# Substitutions in an antibody Fv against a zinc-finger domain protein

The target was a transcription factor zinc-finger domain-containing protein from unclassified Elusimicrobiota, possibly a single domain of it.

Target sequence: MAHCPKCRVIELEEFDSEKGIKLDQCPECGGRWFDMGELEKSSAHPEKVAQAKIDGPLRPRETDRNCPRCDRAMLNAGFISEFLRADLCQDGHGLWLDKHELHLVDKLLAE

Starting Fv, numbered sequentially along each chain: VH: QVQLVQSGGGLVQPGGSLRVSCAASGFTITDHKLDWVRQAPGKGFEWVGRSRYISDKWTTEYAASVRGRFTISRHTSEDLLYLELNTVKTEDTAVYFCARELKVPTEIGLSTRGFDIWGQGTMVTVSS VL: DIQMTQSPSSVSASVGDRVIITCRASQGIEKFLAWYQQKPGRAPRLLIYDASKLQSGVPSRFSGRGSGTEFTLTINSLQPEDFATYYCQQDHKRLYTFGGGTKVEIK

In silico complex, binder last:
């Protein structure tokens, strides 16, 4: 069972996104987990996500938030922009975005 | 030259307490995740808990079997790691090892894989 | 918790033999598996991490393979100093778990 990195005891719920990608979301805080490759598939501009991966994490630091897949501590970092903060699994399972950050991701990944 | 040297342990009655210590030499503990792992006589290993630096503070985690009874702490300036066993049970009888997690590079930074350095082990016997 | 099952529990072999030890995880752990050697009265020694990567200072007669749920440790020419018990350990989840061990006895 995958738990919300922010709310800890709350289990993530699978839902179908507008693009038909099955994603995981916390029913309490509204944050969203993207398994590796899912953010790209969810974006109109997968090339921008790919470039962010090449550019690497910005101002990274370990957090007390754990990866929903391996339960290991994630790396909080700027993703795409130093002001868009994501929690990245250090072993590459995926990334977590708080609800507020989802709004920013939509803007940054639009033209 | 990199090593972990343990001390403490011994015989304790059920319900009692004791401390096991682990001293690092050849490296500073500030930069490393350090764990306790135990091995009951004639049996395999059970992970006990971990100490690591997260969110600008030292953070600990515990296996369910010991949570609430054991405490891991550090004396960072002396490169010491402690395990305090409280409210001990006969099932806690084991050799206790401190261990350092191996750092490995990843695409986004560093992660850890298993344990590259182990202390020599400290026997704890819980018996009436 | 992820259960790790080793087989065989023990094996008797001669110097020069190939020994194969198997470890099975109760769920997929990708390549996040380590192998250790432990001699009586001593701490374990890391042999292999990431299923197949040899730790520094470990003889090349040791090799590991596998991914997902099934893994093997191979000793390609058993030496007298290889008498020991071998353990696998998953580090896919932060609550690490170990296999029950395989005792290798030299005839």
């Amino acid at each position: 069972m995958a738990h919300c990195p922010k709310c800890r005891v709350i289990e993530l719920e699978e839902f179908d996104s507008e693009k038909g990608i099955k994603l995981d979301q916390c029913p309490e805080c509204g944050g969203r987990w993207f398994d590796m490759g899912e953010l790209e598939k969810s974006s109109a501009h997968p090339e921008k996500v790919a470039q962010a991966k090449i550019d690497g994490p910005l101002r990274p630091r370990e957090t007390d938030r754990n990866c929903p897949r391996c339960d290991r501590a994630m790396l909080n970092a700027g993703f795409i922009s130093e002001f868009l903060r994501a929690d990245l699994c250090q072993d590459g399972h995926g990334l977590w975005l708080d609800k507020h950050e989802l709004h920013l991701v939509d803007k940054l990944l639009a033209e | 030259q990199v090593q972990l040297v343990q001390s403490g342990g011994g015989l304790v009655q059920p319900g009692g307490s004791l401390r096991v210590s682990c001293a690092a030499s050849g490296f500073t503990i500030t930069d490393h995740k350090l764990d306790w792992v135990r091995q009951a006589p004639g049996k395999g290993f059970e992970w006990v808990g971990r100490s690591r630096y997260i969110s600008d503070k030292w953070t600990t985690e515990y296996a369910a079997s010991v949570r609430g009874r054991f405490t891991i702490s550090r004396h960072t300036s002396e490169d010491l790691l402690y395990l305090e066993l409280n409210t001990v049970k006969t099932e806690d009888t084991a050799v206790y090892f401190c261990a350092r997690e191996l750092k490995v590079p990843t695409e986004i930074g560093l992660s850890t894989r298993g344990f590259d350095i182990w202390g020599q082990g400290t026997m704890v016997t819980v018996s009436s | 918790d992820i259960q790790m099952t080793q087989s065989p529990s023990s094996v008797s072999a001669s110097v020069g033999d190939r020994v194969i030890i198997t470890c099975r995880a109760s769920q997929g752990i990708e390549k996040f598996l380590a192998w250790y050697q432990q001699k009586p009265g001593r701490a374990p020694r890391l042999l292999i991490y990431d299923a197949s990567k040899l730790q520094s200072g470990v003889p090349s007669r040791f090799s590991g393979r596998g991914s997902g749920t099934e893994f093997t440790l191979t000793i390609n020419s058993l030496q007298p100093e290889d008498f020991a018990t071998y353990y696998c350990q998953q580090d896919h989840k932060r609550l690490y778990t170990f296999g029950g061990g395989t005792k290798v006895e030299i005839k």

All structures and binding effects described here were predicted by computation, and none was measured.

## 1. Heavy-chain 52 and 54, light-chain 92

Leucine in place of heavy-chain Arg52, asparagine in place of heavy-chain Ile54 and valine in place of light-chain His92 were together predicted to be deleterious. In the parent, Ile54 in CDR-H2 lay against target Glu62, Thr63 and Asp64, while the other two residues only grazed the target. The variant could not be placed reliably. Losing the isoleucine's nonpolar packing was a plausible cause, though it was not tested separately.

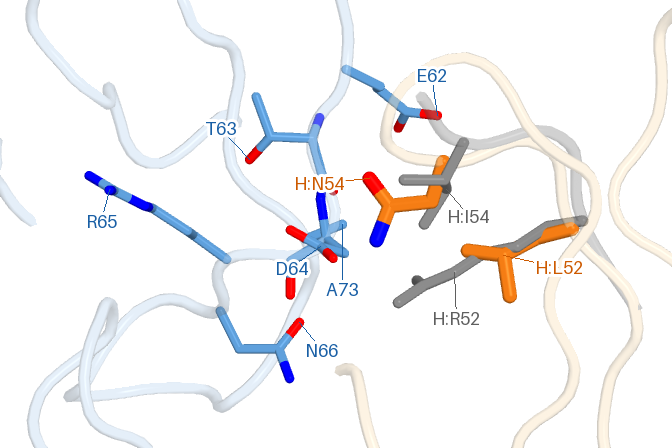
Heavy-chain Ile54 to asparagine and Arg52 to leucine, overlaid on the parent's pose near target Glu62 to Asn66 and Ala73, with old side chains gray, new ones orange and target residues blue. The close-ups each come from a single predicted structure, whose polar contacts are dashed; a bond that most other predictions lack is treated as absent in the text.

## 2. Heavy-chain 110

Isoleucine in place of heavy-chain Leu110 was predicted to be neutral, and the parent stayed. Either side chain at this CDR-H3 position just brushed target Gln90, so moving the branch point probably had little to disturb.

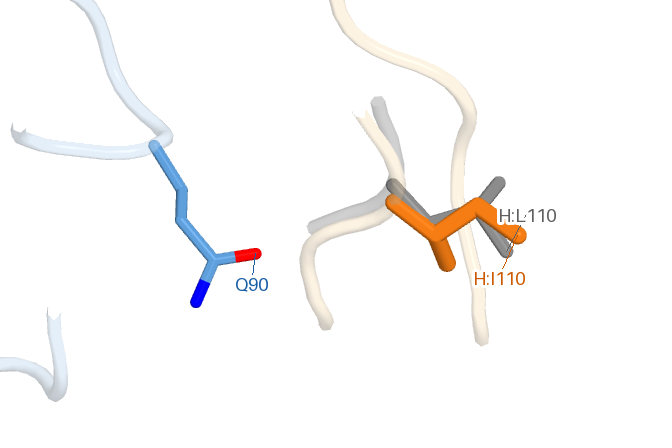
Heavy-chain Leu110 to isoleucine, beside target Gln90.

## 3. Heavy-chain 108, light-chain 93

With valine in place of heavy-chain Ile108 and glutamate in place of light-chain Lys93, the design ranked lower. Ile108 had packed against target Leu88 and Gln90. Lys93, in CDR-L3, had rested on target Arg69 and Cys70 and hydrogen-bonded to the Arg69 backbone. No dependable pose emerged, but either change could have hurt: valine has less reach, and glutamate cannot donate that bond.

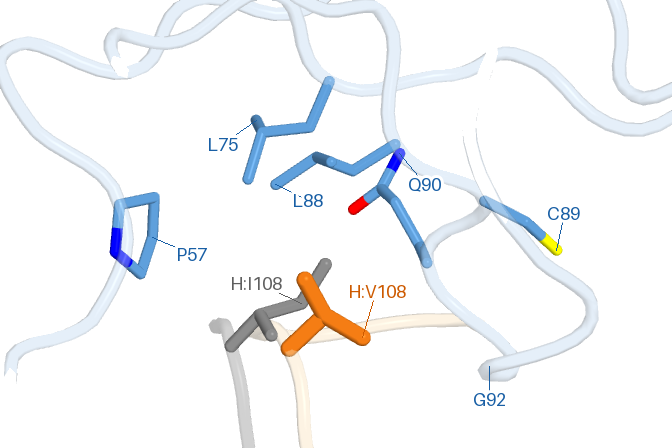
Heavy-chain Ile108 to valine, with target Pro57, Leu75, Leu88 and Gln90.

## 4. Heavy-chain 112

Valine in place of heavy-chain Thr112 was predicted to stabilize the complex greatly, and this variant became the parent. Threonine had bonded to target Arg72 through both backbone and side chain, whereas valine kept only the backbone bond. Elsewhere, light-chain Phe32 gained packing on Arg72, the heavy-chain Leu110 backbone bonded to target Gln90, and heavy-chain Ser55 bonded to the target Glu62 backbone. Light-chain Lys93 lost its packing on target Cys70.

Valine has nearly threonine's shape, with a methyl replacing the hydroxyl. The result suggested that a nonpolar neighbour for Arg72, and the small adjustments around it, were worth more than the lost hydrogen bond.

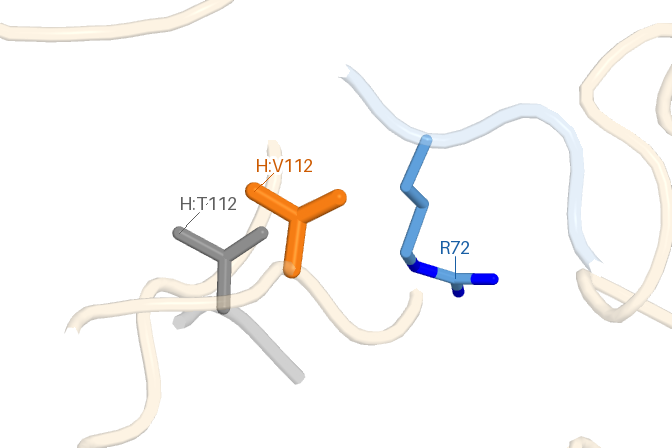
Heavy-chain Thr112 to valine, beside target Arg72.

## 5. Heavy-chain 110, light-chain 30 and 91

A variant with proline in place of heavy-chain Leu110, glutamine in place of light-chain Glu30 and threonine in place of light-chain Asp91 ranked far lower. In the parent, the Leu110 backbone bonded to target Gln90, Glu30 bonded to and packed against target His93, and light-chain Asp91 held target Arg72 by a salt bridge and a backbone bond. The new pose was too uncertain to read. Proline restricts the backbone and lacks an amide hydrogen, and the other substitutions each removed a negative charge, so all were suspects.

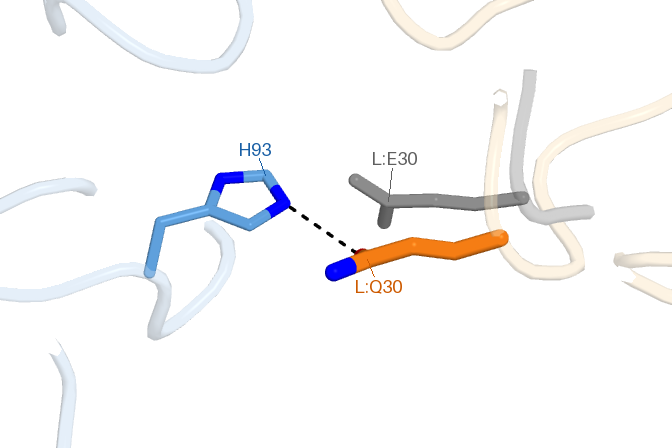
Light-chain Glu30 to glutamine, beside target His93.

## 6. Heavy-chain 110

Isoleucine in place of heavy-chain Leu110, now on the Val112 parent, was again predicted to be neutral and was not kept. The bond to target Gln90 survived, as expected for a backbone contact. Heavy-chain Ile108 lost its packing on target Pro57 and Leu75, without evident cost.

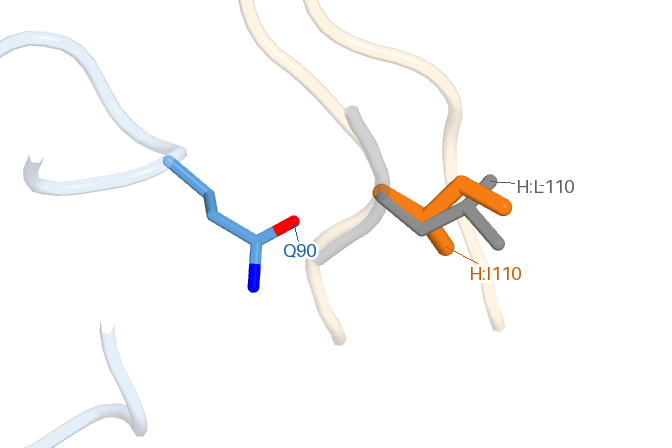
Heavy-chain Leu110 to isoleucine, with target Gln90.

## 7. Light-chain 91

Glycine in place of light-chain Asp91 was predicted to destabilize the complex severely. The aspartate had both salt-bridged and backbone-bonded to target Arg72, and without it the model found no convincing pose. Glycine removes the carboxylate and may also loosen CDR-L3. As a lone substitution, it gave direct evidence that this position mattered.

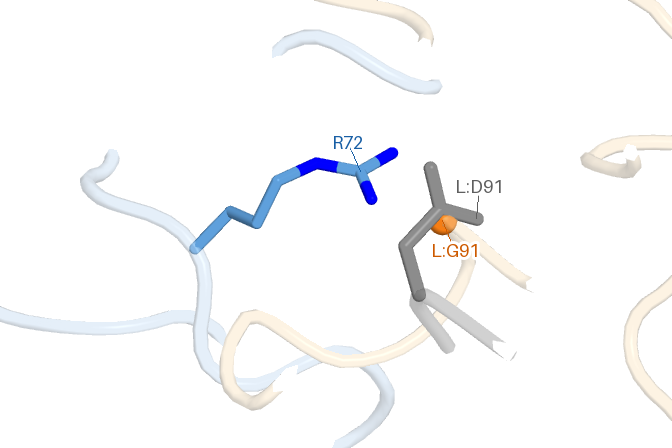
Light-chain Asp91 to glycine, beside target Arg72.

## 8. Heavy-chain 52, light-chain 30 and 32

Glutamine in place of heavy-chain Arg52, lysine in place of light-chain Glu30 and glutamine in place of light-chain Phe32 were predicted to be strongly deleterious. In CDR-L1, Phe32 had covered target Arg72, Asp91 and His93, and Glu30 had bonded to His93. Their replacements made only glancing contact, and Gln52 made no lasting contact. Heavy-chain Ser55 rearranged its bonds, and heavy-chain Ile108 slipped off target Pro57 and Leu75. The weakened CDR-L1 patch seemed the likeliest explanation, since a flexible amide is a poor stand-in for a broad ring.

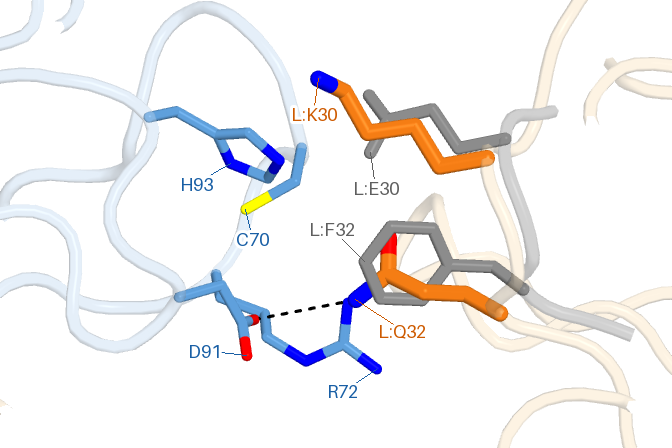
Light-chain Phe32 to glutamine and Glu30 to lysine, with target Cys70, Arg72, Asp91 and His93.

## 9. Heavy-chain 107 and 110, light-chain 32

Arginine in place of heavy-chain Glu107, isoleucine in place of heavy-chain Leu110 and tyrosine in place of light-chain Phe32 were predicted to be beneficial, and all were carried forward. Glu107 had no persistent partner, but arginine reached the backbone of target Lys53 with a hydrogen bond. Tyr32 kept a ring against target Arg72 and His93, added packing on Cys70, and bonded to target Asp91, presumably through its hydroxyl. Ile110 preserved the backbone bond to target Gln90. Because it had been neutral alone, the gain probably came from one or both of the others.

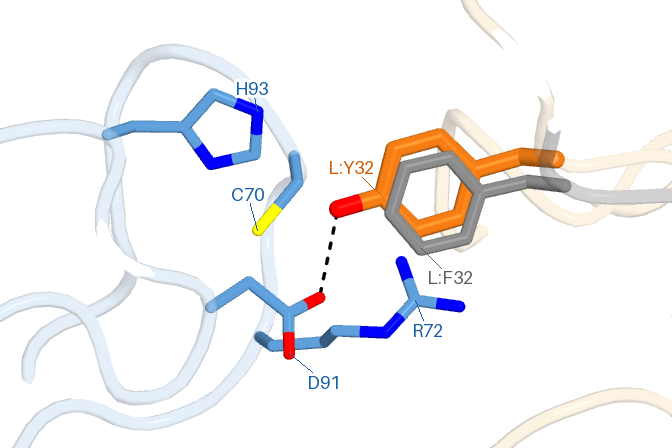
Light-chain Phe32 to tyrosine, with target Cys70, Arg72, Asp91 and His93.

## 10. Heavy-chain 107 and 111, light-chain 94

The design ranked far lower with lysine in place of heavy-chain Arg107, glycine in place of heavy-chain Ser111 and glutamate in place of light-chain Arg94. Lys107 lost the bond to target Lys53, and Gly111 lost the serine's bonds to target Arg72 and Asp91. Arg94 had packed on and backbone-bonded to target Asp71, which Glu94 scarcely reached, perhaps because the acids repelled. The heavy-chain Ile110 bond to target Gln90 also disappeared. A new salt bridge from heavy-chain Asp56 to target Arg61 did not make up for these losses.

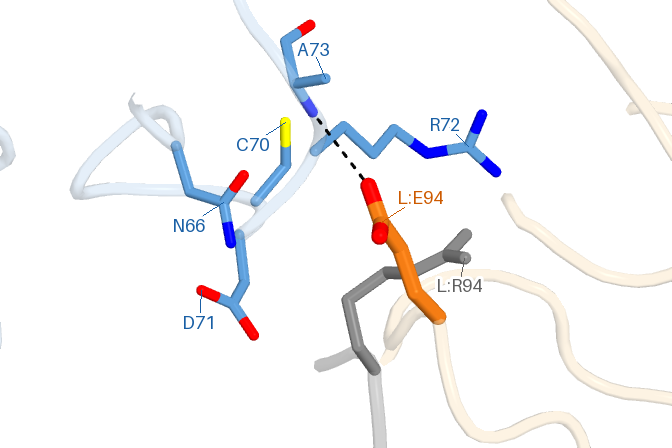
Light-chain Arg94 to glutamate, with target Asn66 and Cys70 to Ala73.

## 11. Heavy-chain 52 and 112, light-chain 93

Aspartate in place of heavy-chain Arg52, threonine in place of heavy-chain Val112 and threonine in place of light-chain Lys93 were predicted to destabilize the complex. Thr112 kept only the backbone bond to target Arg72, and the short Thr93 lost the lysine's bond to the target Arg69 backbone. Asp52 had no stable partner, while heavy-chain Lys33 and Ile54 both let go of target Glu62. Undoing the substitution from step 4 probably contributed, although this variant could not apportion the loss.

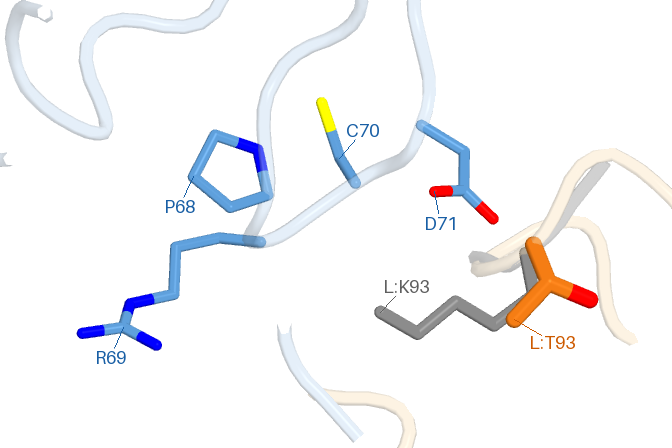
Light-chain Lys93 to threonine, with target Pro68 to Asp71.

## 12. Heavy-chain 52, light-chain 95

With histidine in place of heavy-chain Arg52 and proline in place of light-chain Leu95, the design ranked higher and became the parent. Arg52 had skimmed target Asn66 and Ala73, but neither new residue, nor Leu95, touched the target consistently. Light-chain His92 gained a backbone bond to target Arg72, light-chain Arg94 gained a bond to the target Asp71 backbone, and heavy-chain Ser111 lost its bond to Arg72. The effect was presumably indirect. Proline may have steadied CDR-L3, but the contacts did not establish which substitution helped.

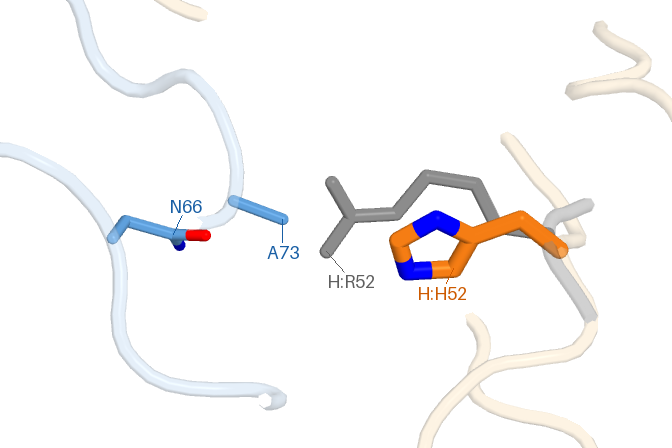
Heavy-chain Arg52 to histidine, with target Asn66 and Ala73.

## 13. Heavy-chain 110, light-chain 32 and 91

Valine in place of heavy-chain Ile110, histidine in place of light-chain Tyr32 and glutamate in place of light-chain Asp91 were predicted to be highly deleterious. Val110 retained the backbone bond to target Gln90. His32 bonded to target Arg72 but gave up the tyrosine's packing and its bond to target Asp91. Glu91 kept the backbone bond to Arg72 and lost the salt bridge, suggesting that length mattered as well as charge. Light-chain Lys93 regained packing on target Cys70, which was not enough.

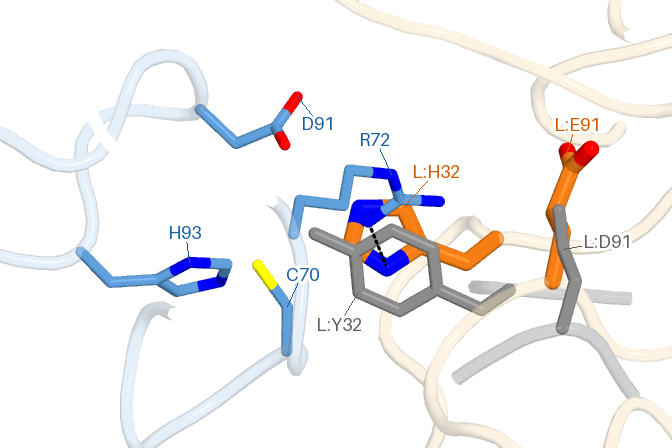
Light-chain Tyr32 to histidine and Asp91 to glutamate, with target Cys70, Arg72, Asp91 and His93.

## 14. Light-chain 32, 91 and 94

Glutamate in place of light-chain Tyr32, phenylalanine in place of light-chain Asp91 and methionine in place of light-chain Arg94 ranked far below the parent. These changes removed the ring over target Cys70, Arg72 and His93, the acid paired with Arg72, and the side chain bonded to the target Asp71 backbone. With no trustworthy pose, their separate effects remained unknown.

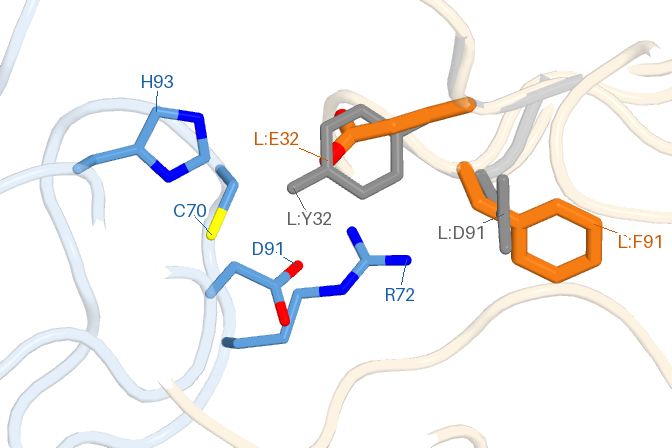
Light-chain Tyr32 to glutamate and Asp91 to phenylalanine, overlaid on the parent's pose with target Cys70, Arg72, Asp91 and His93.

## The resulting design and what the target favors

The best design came from step 12. It ranked far higher than the start and had a confidently predicted interface. It carried heavy-chain His52, Arg107, Ile110 and Val112, with light-chain Tyr32 and Pro95.

Final sequence: VH: QVQLVQSGGGLVQPGGSLRVSCAASGFTITDHKLDWVRQAPGKGFEWVGRSHYISDKWTTEYAASVRGRFTISRHTSEDLLYLELNTVKTEDTAVYFCARELKVPTRIGISVRGFDIWGQGTMVTVSS VL: DIQMTQSPSSVSASVGDRVIITCRASQGIEKYLAWYQQKPGRAPRLLIYDASKLQSGVPSRFSGRGSGTEFTLTINSLQPEDFATYYCQQDHKRPYTFGGGTKVEIK

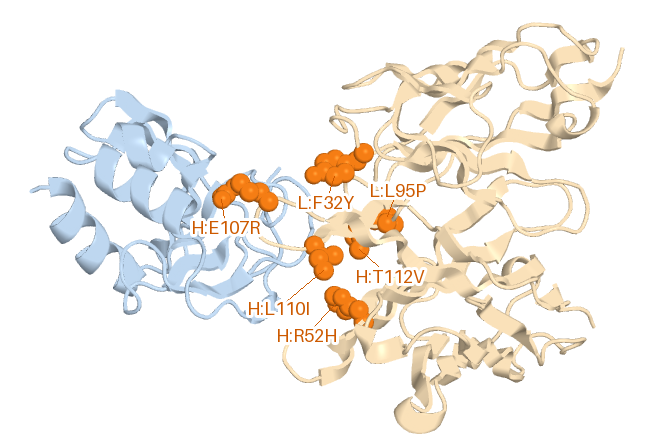
The whole final complex, with the target pale blue, the binder pale orange and the side chains that differ from the start as orange spheres.

The predictions favored surrounding target Arg72 with a short acid at light-chain 91, a large aromatic ring at light-chain 32 and nonpolar valine at heavy-chain 112. The evidence for the aspartate and valine was clearest, because each position was changed alone. Around them, target Asp91 took bonds from light-chain Tyr32 and heavy-chain Ser111 and Arg113. Target His93 paired with light-chain Glu30, and light-chain His92, Lys93 and Arg94 lined the target loop from Arg69 to Arg72.

At the edges, the favored designs kept isoleucine at heavy-chain 54 and 108 for packing, and a long hydrogen-bond donor, arginine, at heavy-chain 107. Heavy-chain 110 bonded through its backbone and accepted leucine or isoleucine.

The predictions argued against replacing light-chain Asp91 or returning to threonine at heavy-chain 112. Less certainly, since these changes came in combinations, they also disfavored smaller polar residues at light-chain 32, acids at light-chain 93 or 94, and proline at heavy-chain 110.